Student: Which surface of the target does the binder cover? The target is an anti-anti-sigma regulatory factor from Pseudomonadota, possibly one domain of it, and the binder is a nanobody, numbered sequentially.

Target: MSSVIVDEQGSEVIISINGRFDFNILQEFRDAYSSLESSSKAFVVDLGKTEYIDSSALGMLLNMKNHLGSDDQGIEIRNCQPNLKKIFSIAHFDKKFLFK

Starting nanobody: QVQLQESGGGLVAAGGSLRLSCAASGNTFSILMTGWYRQAPGKERELVASIFGNGATDYADSVKGRFTISRDNAKNTVYLAMASLKPEDTAVYYCAALALIPLGGSSNAYDAYEYWGQGTQVTVSS

Tutor: It covers a largely hydrophobic helical patch, including target L58, L62, I87, I90 and F93, bordered by Y52, H92 and charged R20, E51, K86 and K96. Every structure and binding outcome here is a prediction, with no measured affinity behind it.

Student: The first trial makes S107E and Y110F in CDR3. What happens?

Tutor: Predicted affinity rises. Without its hydroxyl, ring 110 keeps target Y52 and I87 and adds N83 and L84, plausibly suiting this nonpolar spot. E107 grazes target R20 and Y52, where serine had no steady partner. Either could be responsible, and both enter the working design.

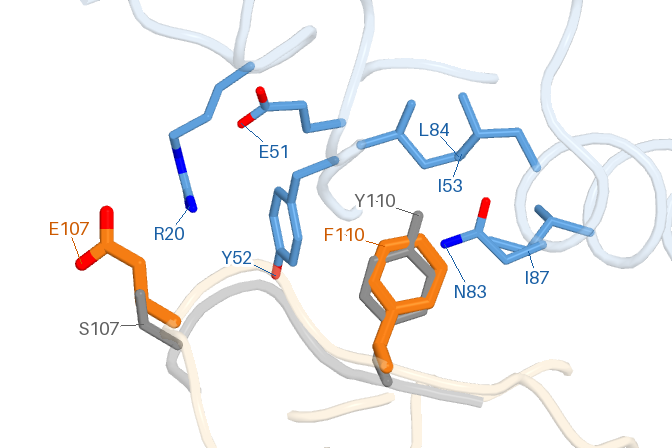
Y110F and S107E near target R20, Y52, N83, L84 and I87, with old side chains gray, new ones orange and target residues blue. Only one of the repeated predictions is pictured each time, with dashes for its possible hydrogen bonds; the description keeps to bonds found in a majority of the models.

Student: What about L32M in CDR1, with E107S?

Tutor: Predicted affinity falls sharply, so neither is kept. Methionine retains target D54 and S55 but trades I87 for I53 and L58. Serine loses the light touch on target Y52 and the charge that could complement R20.

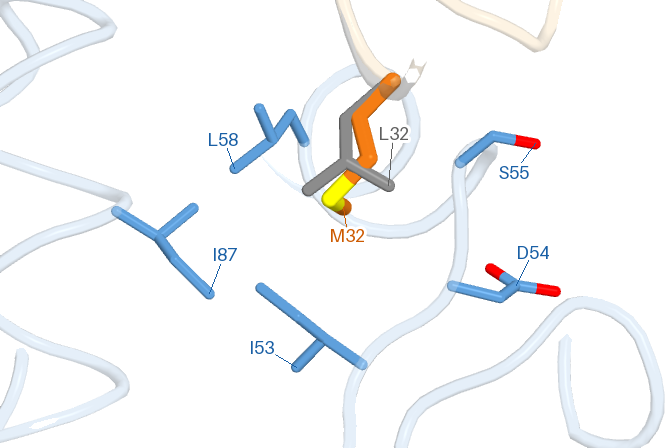
L32M beside target I53, D54, S55, L58 and I87.

Student: And F52L in CDR2, with D111S in CDR3?

Tutor: They are predicted to destabilize the complex greatly, and are dropped. No reliable pose emerges, so the cause is uncertain. However, binder F52 covered target L58, G59, L62 and F93, and D111 formed a salt bridge with target K86, which neutral serine cannot replace.

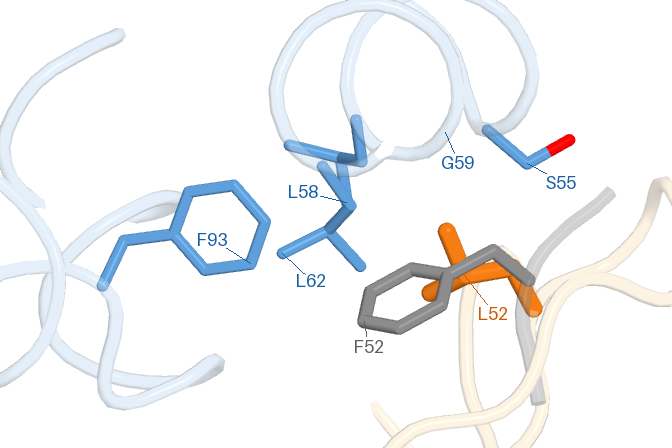
F52L among target L58, G59, L62 and F93.

Student: How do N108T and E114L fare in CDR3?

Tutor: Predicted affinity rises, and both join the working design. Threonine still rests on target E51, though asparagine's hydrogen bonds to R20 and E51 and its Y52 contact disappear. Leucine, like glutamate, lies against target I90, perhaps a better match for that hydrophobic residue. Binder A56 also picks up target G59.

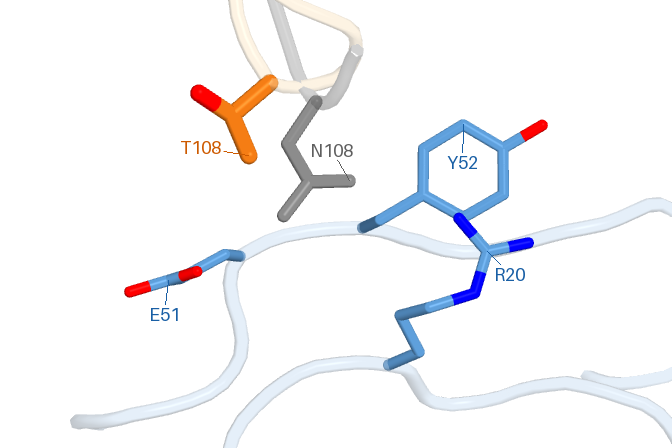
N108T near target R20, E51 and Y52.

Student: Suppose CDR3 takes L98W and L100F.

Tutor: A large drop in predicted affinity rules them out. Binder L98 sat against target I90 and A91, and L100 against Y52. The rings may crowd the interface, but the variant's placement is too uncertain to tell.

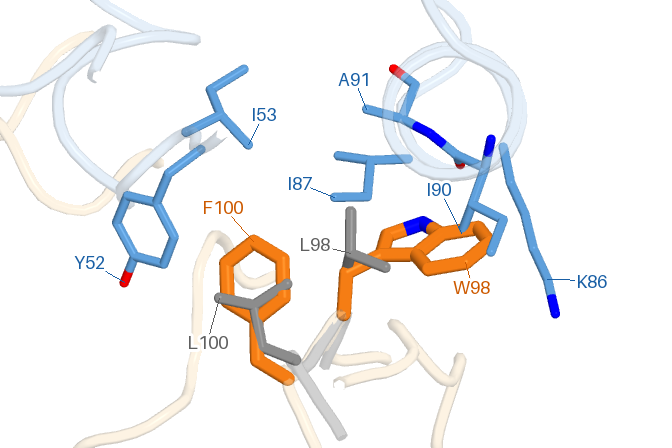
L98W and L100F, overlaid on the earlier design's pose, near target Y52, I87, I90 and A91.

Student: What do L100R and T108G do?

Tutor: They are predicted to destabilize the complex, so the working design stands. Arginine keeps leucine's contact with target Y52 and adds a hydrogen bond to it, but glycine lets go of E51 and may loosen the loop. Binder Y37 also loses target H92, and binder L98 loses A91.

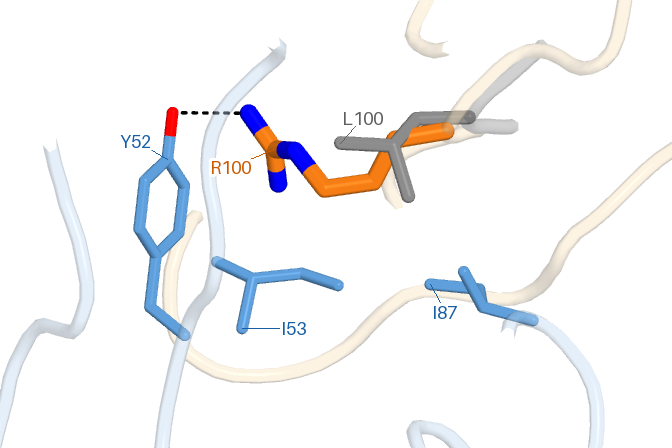
L100R near target Y52, I53 and I87.

Student: And L100R with A109D?

Tutor: This pair is predicted to stabilize the complex and is carried forward. Arginine lies against target Y52 and hydrogen-bonds to both it and the I53 backbone. Binder L98 gains target I87, and the backbone of binder T108 bonds to N83, although binder A112 loses its bond to K86. Neither residue at binder 109 has a steady contact, so contacts leave its role unexplained. The previous setback may therefore owe more to T108G than to arginine.

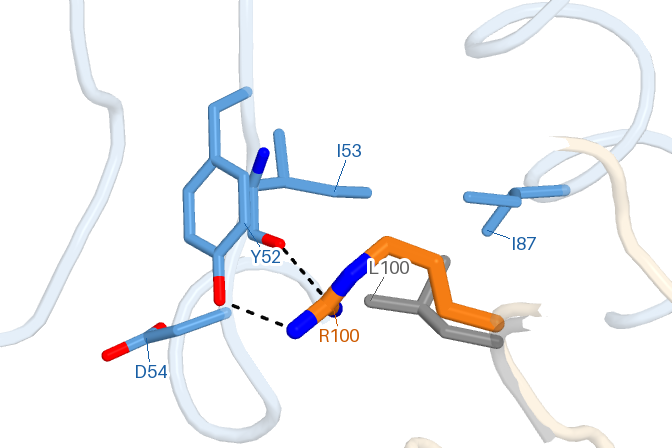
L100R beside target Y52, I53, D54 and I87.

Student: What follows from F52I and L98F?

Tutor: Predicted affinity falls steeply, and both are discarded. They replace the ring over target L58, L62 and F93 and the leucine against I87, I90 and A91. Shape may matter as much as hydrophobicity, though there is no trustworthy pose to inspect.

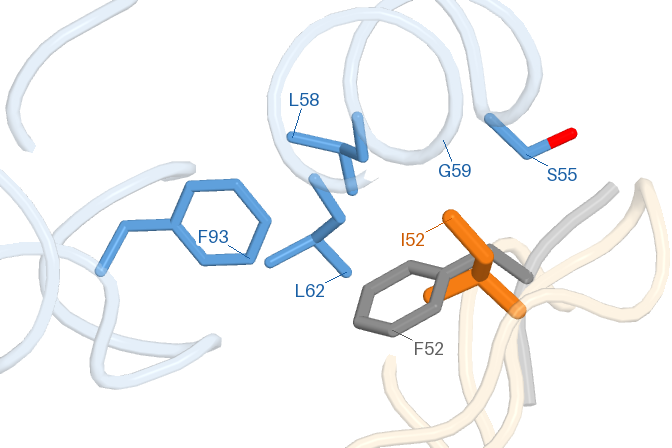
F52I among target L58, G59, L62 and F93.

Student: How about A56T in CDR2, with F110I?

Tutor: The complex is predicted to be much less stable, so neither stays. Threonine keeps alanine's contact with target G59, reaches L62 and hydrogen-bonds to N63. Isoleucine, however, loses target Y52 and only brushes N83, L84 and I87, suggesting that it underfills the ring's space.

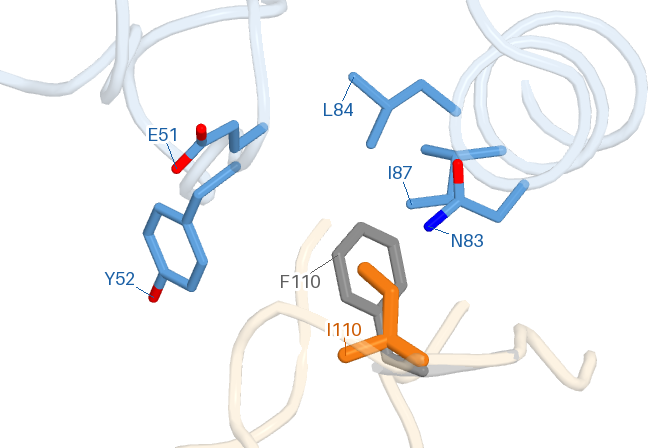
F110I near target Y52, N83, L84 and I87.

Student: What if the mutations are L32N and A56L?

Tutor: Predicted affinity drops heavily, leaving the working design unchanged. Binder L32 touched target D54, S55 and I87, and A56 touched G59. Asparagine may be too polar or leucine too bulky, but without a dependable pose these are guesses.

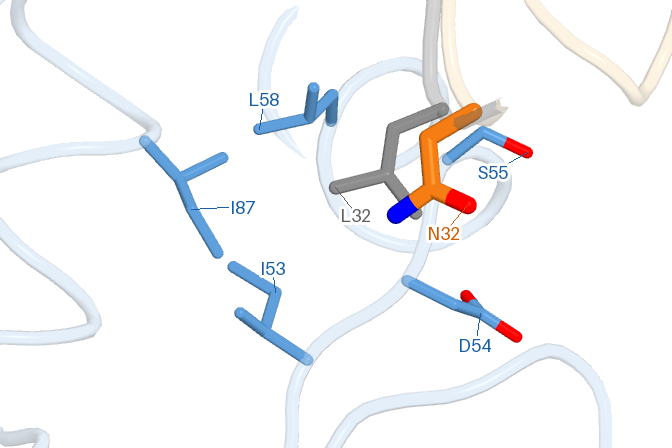
L32N near target D54, S55 and I87.

Student: And L32I together with R100L?

Tutor: These are predicted to destabilize the complex substantially and are set aside. Isoleucine holds target S55 but loses D54 and I87. Leucine at 100 touches target I87, giving up arginine's hold on Y52 and the I53 backbone. Binder L98 also slips off target I87 and A91, so the damage may be shared.

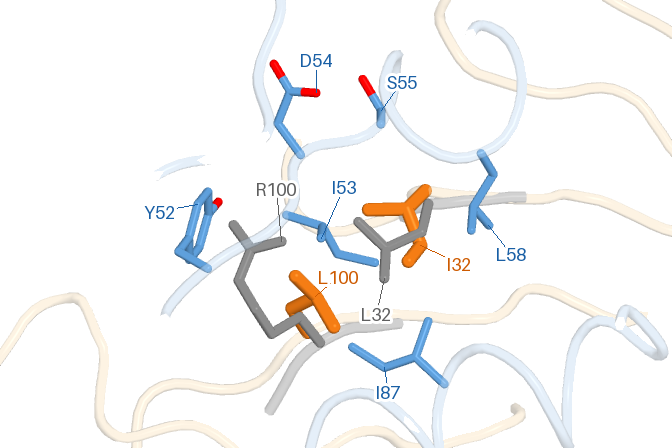
L32I and R100L near target Y52, I53, D54, S55 and I87.

Student: What comes of R100Y and A112Y in CDR3?

Tutor: Predicted affinity plunges, and neither is adopted. Tyrosine may not reproduce arginine's bonds to target Y52 and I53, or fit where alanine met K86 and I87. The variant cannot be placed with confidence, so both ideas remain tentative.

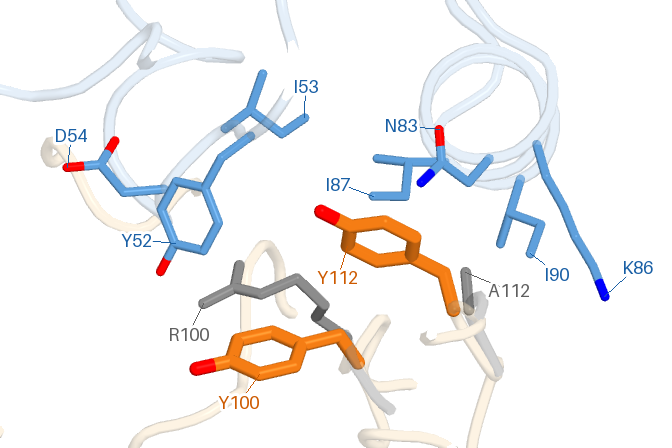
R100Y and A112Y, overlaid on the earlier design's pose, near target Y52, I53, K86 and I87.

Student: What about N54Q in CDR2, with T108N?

Tutor: Predicted affinity is essentially unchanged, and the working design stays. The longer glutamine trades target G59 for L26 and hydrogen-bonds to S56. Asparagine at 108 preserves threonine's contacts and adds a hydrogen bond to target E51, while binder F52 loses G59. Extra hydrogen bonds need not bring a net gain.

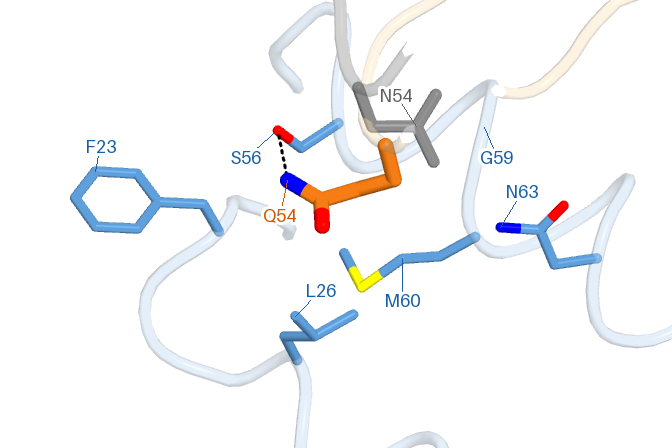
N54Q near target L26, S56 and G59.

Student: How do L98A and D111P turn out?

Tutor: They are predicted to destabilize the complex severely and are rejected. No convincing pose forms, but alanine probably leaves a gap at target I87, I90 and A91. Proline removes the charge that paired with target K86 and constrains the backbone.

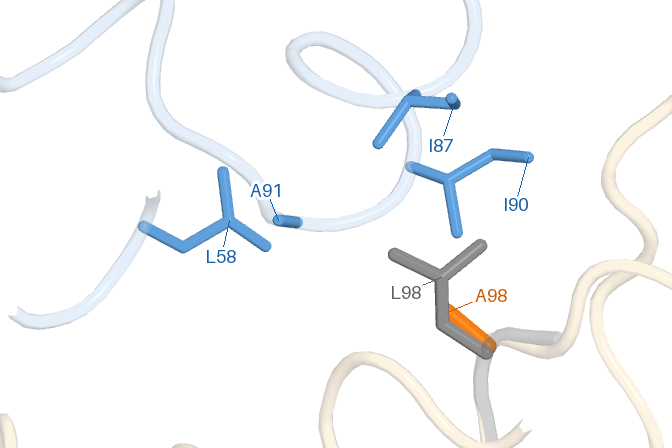
L98A near target I87, I90 and A91.

Student: And N54S with Y113W in CDR3?

Tutor: Predicted affinity falls a long way, so both are dropped. The shorter serine only skims target S56 and G59, where asparagine sat closely. Tryptophan grazes target I90, whereas tyrosine had no steady contact. Binder Y37 also loses its hydrogen bond to target H92, which may contribute.

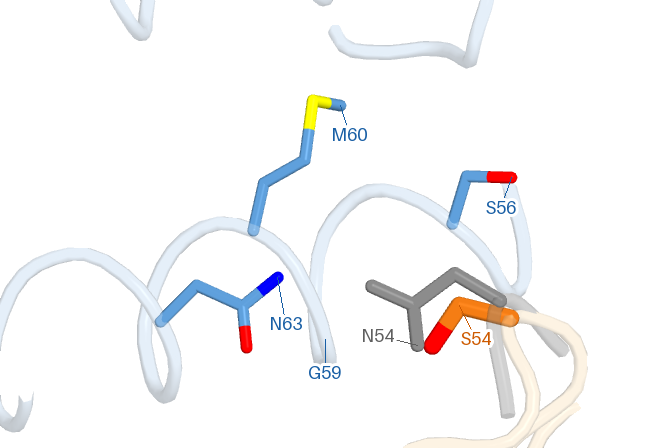
N54S near target S56 and G59.

Student: What happens with F52I and E107N?

Tutor: A large fall in predicted affinity excludes both. Of the ring's partners, isoleucine keeps only target L58, and binder G53 loses its backbone bond to target S55, suggesting that the ring supports CDR2. Asparagine keeps target Y52 but forfeits the salt bridge that E107 makes with R20 in the working design.

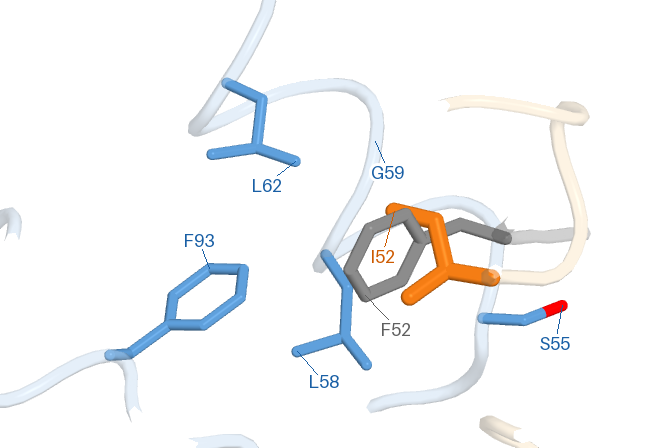
F52I near target S55, L58, G59, L62 and F93.

Student: Which design is best overall?

Tutor: The one from the seventh trial, carrying L100R, S107E, N108T, A109D, Y110F and E114L. Its predicted affinity is far above the starting design's, and its interface is modelled with confidence.

Final nanobody: QVQLQESGGGLVAAGGSLRLSCAASGNTFSILMTGWYRQAPGKERELVASIFGNGATDYADSVKGRFTISRDNAKNTVYLAMASLKPEDTAVYYCAALARIPLGGSETDFDAYLYWGQGTQVTVSS

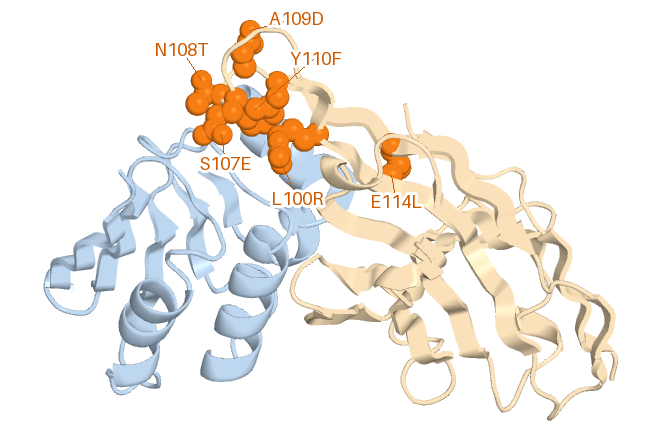
The whole final complex, with the target pale blue, the binder pale orange and side chains that differ from the start as orange spheres.

Student: So what does this target want from a binder?

Tutor: The predictions favor well-fitted hydrophobic side chains: phenylalanine at binder 52 over target L58, L62 and F93, another at 110 against Y52, L84 and I87, and leucines at 32, 98 and 114 along I87, I90 and A91.

Around them, they favor complementary polar groups. Binder R100 bonds to target Y52 and the I53 backbone, binder Y37 bonds to H92, and binder E107, D111 and D58 pair with target R20, K86 and K96, respectively. Y37 and D58 are never varied, so their roles rest on contacts alone. Binder 54 appears to accept either amide, and 108 threonine or asparagine.

The predictions argue against removing those rings or charges, replacing L32, resizing L98, adding bulk at binder 56 or 112, or putting glycine at 108. Because the mutations come in pairs, each individual preference remains an inference.